# Side chains at the interface between a minibinder and bacterial archease

The starting design was a helical minibinder of 70 residues that lay with its first two helices against its target, the bacterial protein archease.

Target sequence: MIEILEHTGEAAFKVIAQTEEEIVKEACKGILAIYFGEEYLREFEEEKKKNEQKPVYQKKEEISADGVDFESALVNFLNEIIFRFDARKLVLKEVENIKITKSDETEIKATAIFEKFDPQKHKPKIYVKAATYGGLQLKKTPDGKLEIQIIVDI

Starting design: MTKDEVAFRFQRFISRDLNPEQKEEGYGILHEFRKVYRKARRAGASEEEKQQILIDFIRIMEKFERRVQQ

The two are predicted to dock like this:
Amino acid sequence: MIEILEHTGEAAFKVIAQTEEEIVKEACKGILAIYFGEEYLREFEEEKKKNEQKPVYQKKEEISADGVDFESALVNFLNEIIFRFDARKLVLKEVENIKITKSDETEIKATAIFEKFDPQKHKPKIYVKAATYGGLQLKKTPDGKLEIQIIVDI
Amino acid sequence: MTKDEVAFRFQRFISRDLNPEQKEEGYGILHEFRKVYRKARRAGASEEEKQQILIDFIRIMEKFERRVQQ
């Protein structure tokens, strides 16, 4: 569920998942849902399930982001996704091969697959300016899953 | 200021109403900052050395900001 925070120019969503890698995937889907709506996300998931494909331009990129903790690294990773739409008109299709390394800092690496923005396919609803560090805290739910709220500037 | 605070402030500036070429240049600076800082950290750089990297990149970022606002 996406929540628009009135009078602040922000939007927020929660992701709940079993692992940090799944949190990364679900957070990316949350960004897509803000940009293009939840209906687009449903169609996106149905397309993947059918393994249906059209030969469209796809660009594969290795994305790396780090931060002092997982939460910061996640925000930095999401902003790499946002940048590619904002500056290059590339819309994320898939995030795979997610590797999370924790030492004195956290690093998230993944293979991201993009397609060119097509306004008739994607139909932007809300433009995201940036994912923010506001209120970030990865929590455990009572049933042992991971939960985080992501706040973005719109 | 921390590395992430420096990066976030600059990223918010880049997300402004800039043209695509300006956004590419801004993100290039940001990526180079993160790369240089990470390399120094992994090489065991002192806190003073890491702080100097922040100072150098803040200066670069401010120069970019002044240029694109004209």
């Amino acid at each position: 569920m996406i929540e628009i925070l009135e009078h602040t120019g922000e939007a927020a969503f929660k992701v709940i998942a079993q692992t940090e890698e799944e949190i990364v995937k679900e957070a990316c889907k949350g960004i897509l849902a803000i940009y293009f709506g939840e209906e687009y996300l449903r169609e996106f998931e149905e397309e993947k399930k059918k393994n249906e494909q059209k030969p469209v331009y796809q660009k594969k990129e290795e994305i790396s982001a780090d931060g002092v903790d997982f939460e910061s690294a996640l925000v930095n990773f999401l902003n790499e996704i946002i940048f590619r739409f904002d500056a290059r008109k590339l819309v994320l299709k898939e995030v795979e091969n997610i590797k999370i390394t924790k030492s004195d800092e956290t690093e998230i690496k993944a293979t991201a697959i993009f397609e060119k923005f097509d306004p008739q396919k994607h139909k932007p609803k809300i433009y995201v300016k940036a994912a923010t560090y506001g209120g970030l805290q990865l929590k455990k739910t009572p049933d042992g899953k991971l939960e985080i709220q992501i706040i973005v500037d719109i | 200021m921390t590395k992430d605070e420096v990066a976030f402030r600059f990223q918010r500036f880049i997300s402004r109403d800039l043209n695509p070429e300006q956004k590419e240049e801004g993100y290039g600076i940001l990526h180079e900052f993160r790369k240089v800082y990470r390399k120094a950290r992994r090489a065991g750089a002192s806190e003073e050395e890491k702080q100097q990297i922040l100072i150098d990149f803040i200066r670069i970022m401010e120069k970019f900001e002044r240029r694109v606002q004209q």

All structures and binding outcomes described here came from computation, and none was measured.

On helix 1 of the binder, Phe8 rested on the target's Thr132 and Tyr133, Gln11 hydrogen-bonded to Asn79, and Ser15 lay against Lys129. Salt bridges joined Lys3 to the target's Asp66 and Glu105, and Arg12 to its Asp153.

Helix 2 followed a helix of the target. The binder's Lys23 and Glu24 paired with Asp86 and Arg88, its Tyr27 and His31 covered Phe83, and its His31 and Arg34 hydrogen-bonded to Glu80 and Asn76, respectively. Farther along, Arg38, Arg41 and Arg42 faced an acidic patch formed by the target's Asp66, Asp104, Glu105 and Glu107.

## The target helix from Asn79 to Arg88

The first mutant combined Gln11Tyr with Glu24Asp and was predicted to bind about as well as the starting design. The tyrosine hydrogen-bonded to the backbone of the target's Asn79 and extended the packing to Ala130, while the shorter aspartate kept the salt bridge to the target's Arg88. The changes could have been individually neutral or could have cancelled, and the pair was not kept.

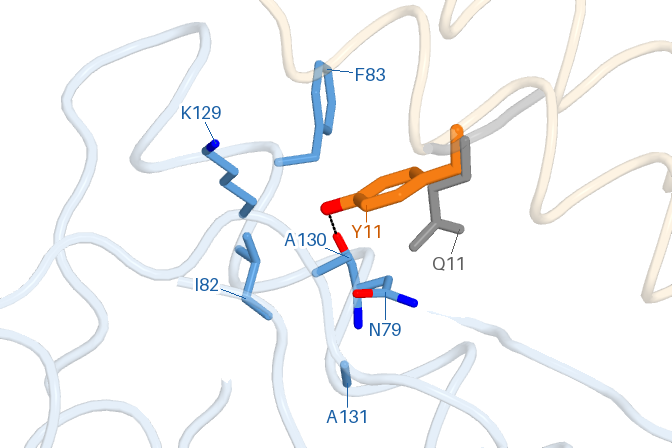
Gln11Tyr is shown near the target's Asn79, Phe83 and Ala130, with the old side chain gray, the new one orange and target residues blue. These views use one predicted model apiece and draw its polar contacts as dashes; the text goes by what most predictions agree on, which may be fewer bonds.

Glu24Lys with Arg38Val gave a far poorer predicted binder than the starting design. The mutant could not be placed reliably on the target, so its contacts were unknown. Plausibly, lysine brought a positive charge toward the target's Arg88, where glutamate had been attracted, and valine could not replace the salt bridge to the target's Asp66.

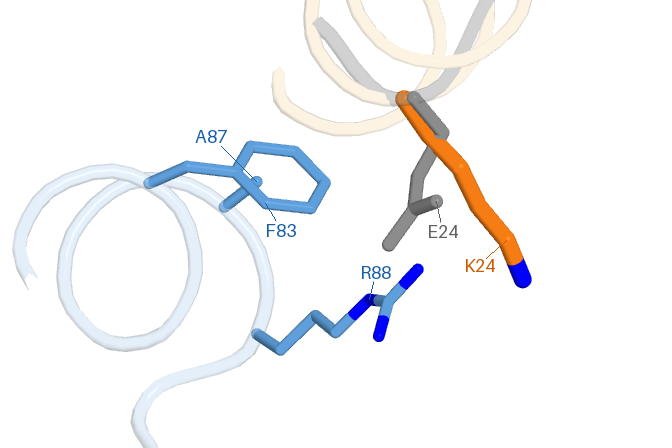
Glu24Lys is laid onto the earlier design's pose, beside the target's Phe83, Ala87 and Arg88.

The mutant carrying Glu24Tyr and His31Tyr was also a far poorer predicted binder, and its position on the target was uncertain. Glu24 had paired with the target's Arg88, and His31 had fitted against its Glu80 and Phe83. Loss of the charge, crowding by the larger rings, or both may have been responsible.

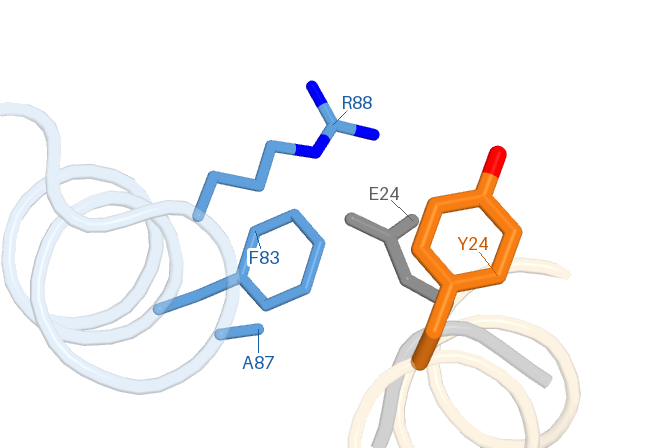
Glu24Tyr is shown with the target's Phe83, Ala87 and Arg88.

## The margins of the interface

Ile29Leu, in helix 2, left predicted binding essentially unchanged. Neither of these similar hydrophobic side chains made lasting contact with the target. Elsewhere, the binder's Asp4 settled against the target's Tyr133, and Tyr27 against its Glu80, but without evident benefit, and the change was not retained.

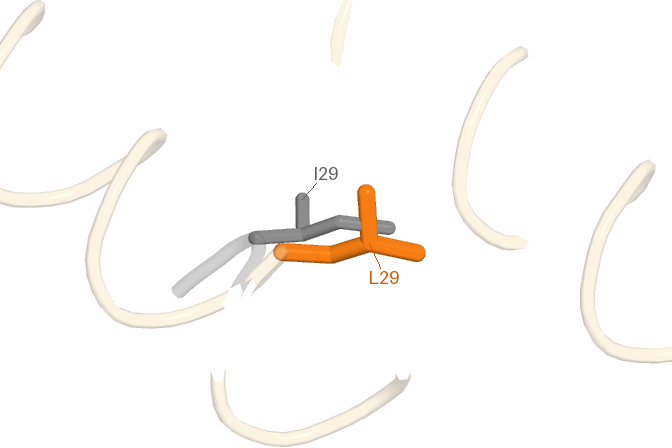
Ile29Leu is shown with no target residue near enough to be drawn.

Asp4Ser, near the start of helix 1, made a poorer predicted binder than the starting design. Aspartate had grazed the target's Gly67, Val68, Ser72, Asn76 and Tyr133, whereas serine brushed only Tyr133. The smaller side chain may have given up useful reach, although such faint contacts offered only a weak explanation.

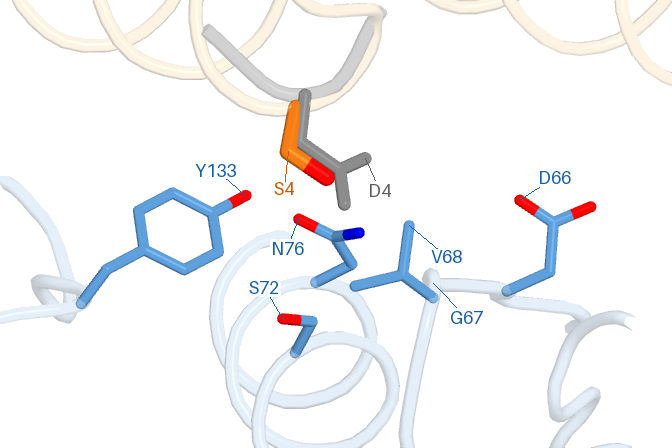
Asp4Ser is shown among target residues including Gly67, Val68, Ser72, Asn76 and Tyr133.

With Arg42Phe, the design became a poorer predicted binder. The arginine, far along helix 2, had formed a salt bridge with the target's Glu107, and phenylalanine found no steady partner. An uncharged ring was probably ill suited to the edge of an acidic patch. The starting design remained the best design so far.

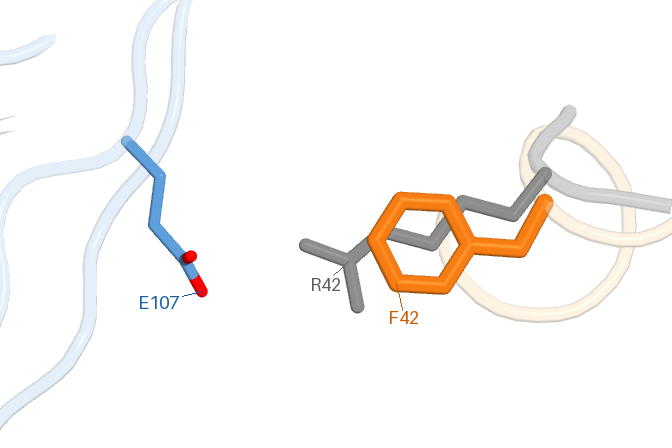
Arg42Phe is shown beside the target's Glu107.

## Binder position 11 and the salt bridges of helix 2

Gln11Tyr on its own produced a better predicted binder. Where glutamine had engaged only the target's Asn79, tyrosine lay across both Asn79 and Ala130 and hydrogen-bonded to the Asn79 backbone. The binder's Tyr27 also gained packing and a hydrogen bond with the target's Glu80. The new ring probably helped by spanning a helix and a strand of the target while keeping a polar tip. By comparison, Glu24Asp appeared to have offset this gain in the first mutant. Tyr11 was carried forward.

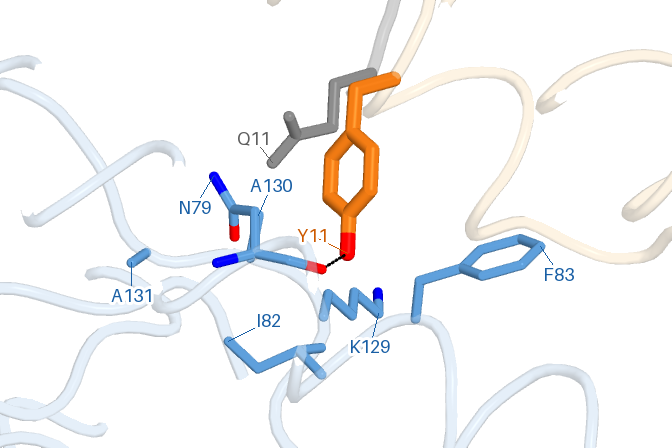
Gln11Tyr is shown with the target's Asn79, Ile82, Phe83, Lys129, Ala130 and Ala131.

Adding Glu24Ala and Arg38Ile yielded a far poorer predicted binder than the best design so far. Glu24 had lain against the target's Phe83 and paired with its Arg88, while Arg38 had paired with its Asp66. No dependable model of the new complex emerged, but neither nonpolar replacement could have supplied a salt bridge. Their separate costs were unknown.

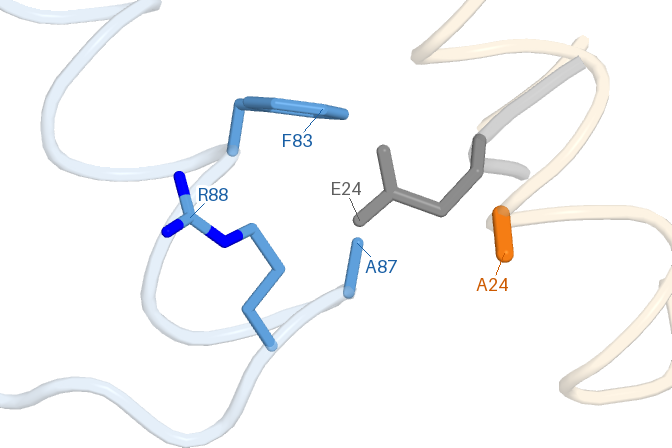
Glu24Ala is shown next to the target's Phe83, Ala87 and Arg88.

Ile14Trp together with Arg41Asn resulted in a poorer predicted binder. On helix 1, tryptophan lost the faint contact that isoleucine had made with the target's Phe83. On helix 2, arginine had packed and formed salt bridges with the target's Asp104 and Glu105, whereas the short, neutral asparagine scarcely reached Glu105. The binder's Asp4 gained a hydrogen bond to Asn76, but its Tyr11 lost the backbone hydrogen bond and the packing on Ala130. Either change could have caused the decline.

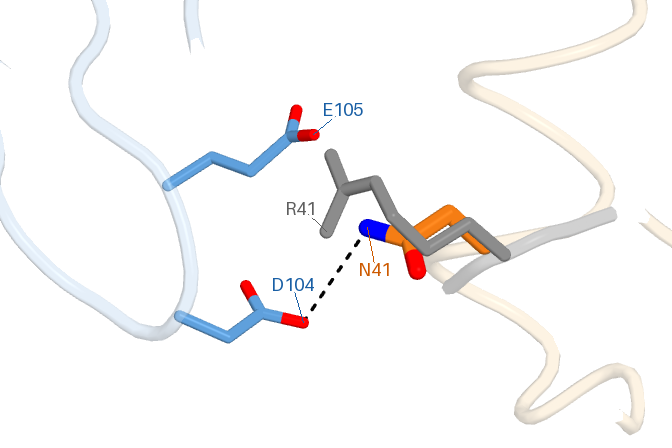
Arg41Asn is shown with the target's Asp104 and Glu105.

The Tyr11Asn mutant was a poorer predicted binder than the best design so far. Asparagine only skimmed the target's Asn79 and Ala130 and lacked the backbone hydrogen bond, and the binder's Glu24 came away from the target's Phe83. Taken with the original glutamine, this suggested that a polar group served best here when carried on a large side chain able to pack.

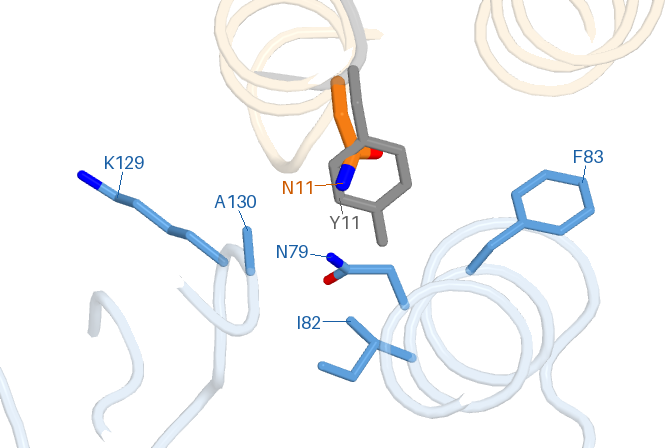
Tyr11Asn is shown near the target's Asn79, Ile82, Phe83, Lys129 and Ala130.

## Helix 2 between the acidic patch and the target's Phe83

Arg42Lys made no appreciable difference to predicted binding. In the best design so far, Arg42 made only glancing contact with the target's Glu107, and lysine made no persistent contact. Since phenylalanine had fared worse, a positive charge near the patch may have mattered more than a particular salt bridge. Arginine was retained.

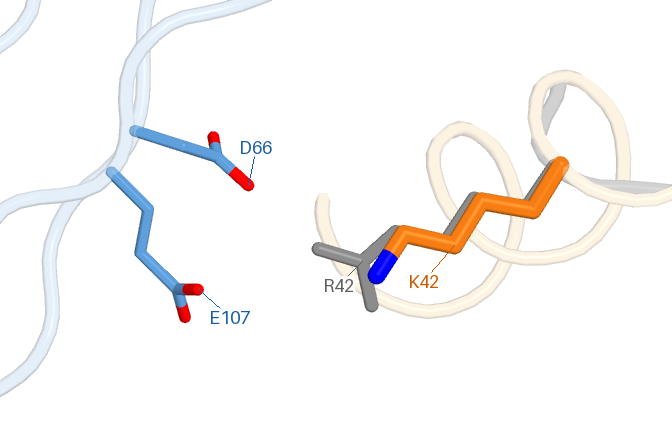
Arg42Lys is shown with the target's Asp66 and Glu107.

The single change Arg38Tyr gave a far poorer predicted binder. Arginine had paired with the target's Asp66, and the mutant had no trustworthy placement. Position 38 was thus sensitive even with the binder's Glu24 intact, probably because a bulky, neutral ring could not stand in for a flexible, positive side chain.

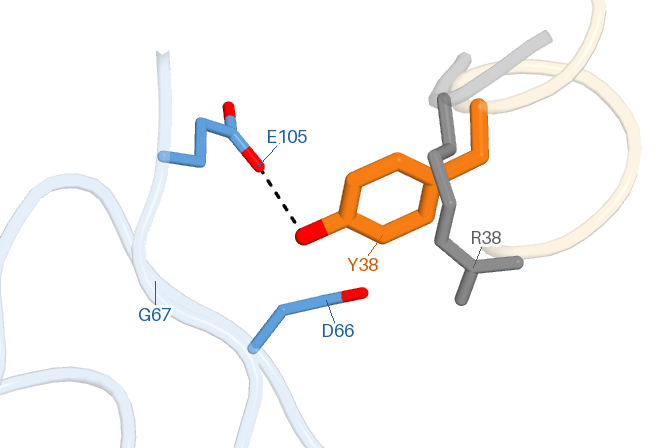
Arg38Tyr is shown beside the target's Asp66, Gly67 and Glu105.

Ser15Ala and Tyr27Met together made a better predicted binder. On helix 1, alanine packed against the target's Lys129, which serine had by then been touching only lightly, along with Asp86. On helix 2, methionine stayed on the target's Phe83 but gave up tyrosine's hydrogen bond and packing with Glu80, against which the binder's His31 now packed. Alanine favors helices, and flexible methionine fits well against aromatic rings, so either might have contributed. Both changes joined Tyr11 in the best design so far.

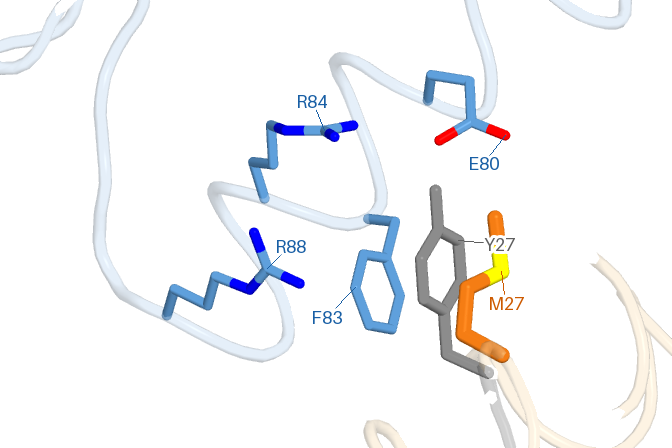
Tyr27Met is shown with the target's Glu80, Phe83, Arg84 and Arg88.

## The target surface around Asp66, Val68 and Glu105

Arg38Glu turned this design into a poorer predicted binder. The salt bridge to the target's Asp66 disappeared, and the new carboxylate sat close to both Asp66 and Glu105. An attraction had most likely been exchanged for a repulsion.

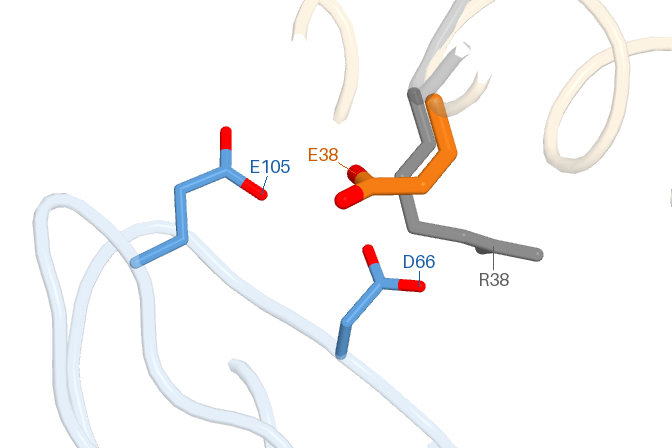
Arg38Glu is shown near the target's Asp66 and Glu105.

Combining Asp4Tyr with Lys23Trp led to a far poorer predicted binder, for which no bound arrangement could be assigned with confidence. Asp4 had merely brushed the target's Val68 and Tyr133, but Lys23 had rested on its Asp86 and Ala87 and formed a salt bridge with Asp86. Losing that pairing was one possible cause, and the bulk of either aromatic residue was another.

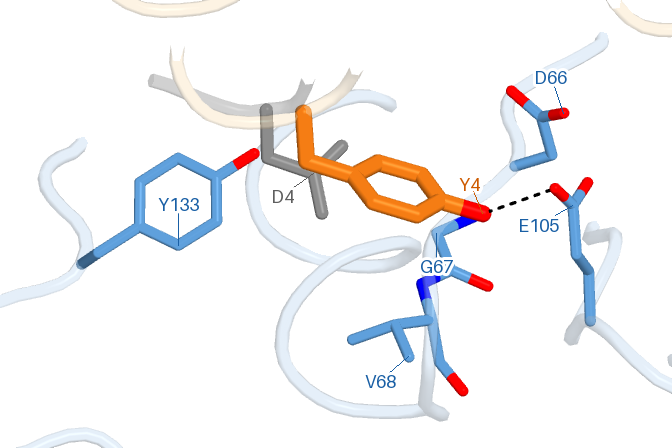
Asp4Tyr is shown among the target's Asp66, Gly67, Val68, Glu105 and Tyr133.

The Arg38Pro mutant was a poorer predicted binder than the best design so far. Proline offered no stable contact in place of the salt bridge to the target's Asp66, and the binder's Asp4 came near the like charge of the target's Glu105. Lacking a backbone amide hydrogen, proline may also have strained helix 2.

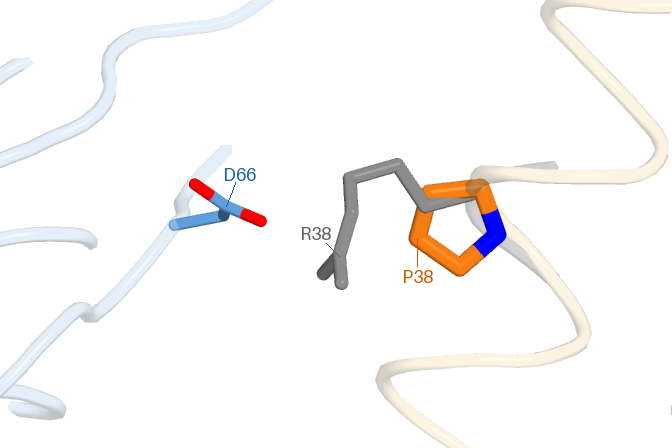
Arg38Pro is shown beside the target's Asp66.

Arg34Gln with Arg38Met produced a far poorer predicted binder. Glutamine lost the arginine's hydrogen bond to the target's Asn76 and only grazed Glu80. Methionine lay against the target's Asp66 but could not pair with its charge. Packing apparently did not make up for the lost polar contacts, although the effects of the two changes could not be separated.

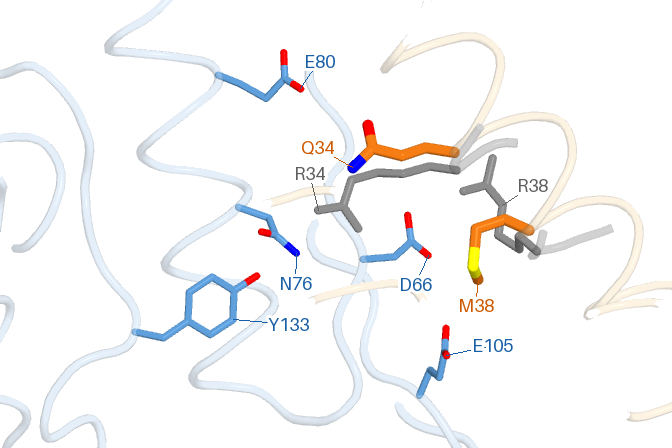
Arg38Met and Arg34Gln are shown with the target's Asp66, Asn76, Glu80, Glu105 and Tyr133.

Asp4Glu with Asp17Asn gave a better predicted binder, and both changes were kept. The longer glutamate packed against the target's Val68, which aspartate had hardly reached, despite lying near the like charge of Glu105. The binder's Phe8 also extended its packing to the target's Ala131. Position 17, in a binder loop, had no steady target contact before or after. Closer packing of helix 1 may have helped, as may the removal of a negative charge from a binder facing an acidic surface, but neither change was tested alone.

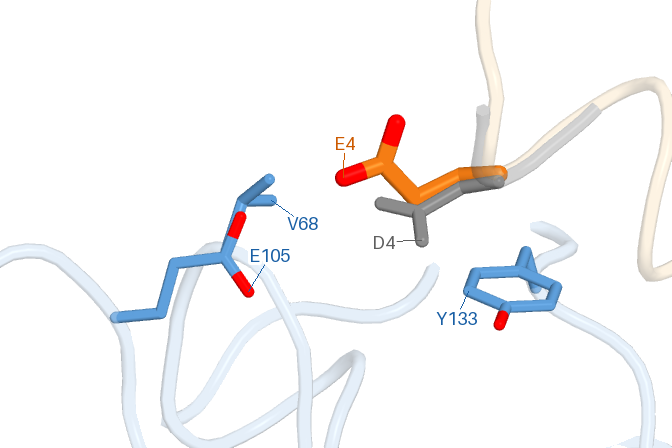
Asp4Glu is shown with the target's Val68, Glu105 and Tyr133.

## The interface as a whole

The best design overall carried Asp4Glu, Gln11Tyr, Ser15Ala, Asp17Asn and Tyr27Met. It was a far better predicted binder than the starting design, and its interface was modelled with confidence.

Final design: MTKEEVAFRFYRFIARNLNPEQKEEGMGILHEFRKVYRKARRAGASEEEKQQILIDFIRIMEKFERRVQQ

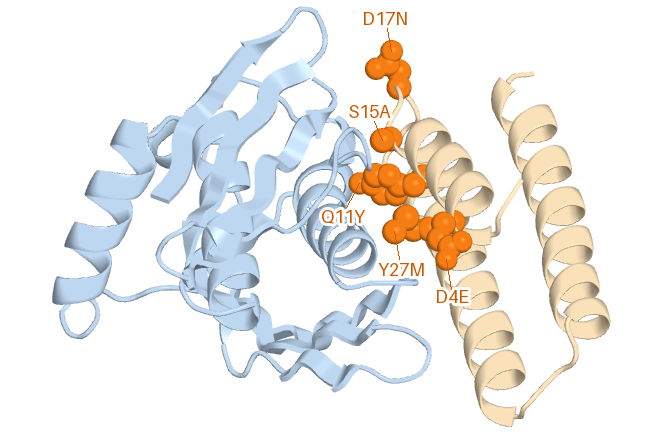
The whole final complex is shown with the target pale blue, the binder pale orange and the side chains that differ from the start as orange spheres.

On helix 1, the predictions favored aromatic packing, with Tyr11 spanning the target's Asn79 and Ala130 and the unvaried Phe8 covering its Ala131 to Tyr133. Tyrosine outperformed both smaller amides at position 11 and was the only gain traced to a single change. Methionine at 27 with alanine at 15, and glutamate at 4 with asparagine at 17, were favored as pairs, whereas serine at 4 was disfavored.

Around this packing, the predictions favored complementary charges. The evidence was clearest for the binder's Arg38 opposite Asp66, where every replacement lowered predicted binding, although the contacts did not explain why tyrosine cost more than glutamate or proline. Position 42 accepted arginine or lysine. Support for the binder's Lys23, Glu24 and Arg41, and for its hydrogen-bonding His31 and Arg34, came from combined changes, while the salt bridges of its Lys3 and Arg12 went untested. Above all, the predictions favored keeping long, positive side chains over the target's acidic patch and a glutamate beside its Arg88, and avoiding nonpolar, aromatic or charge-reversed replacements at those positions.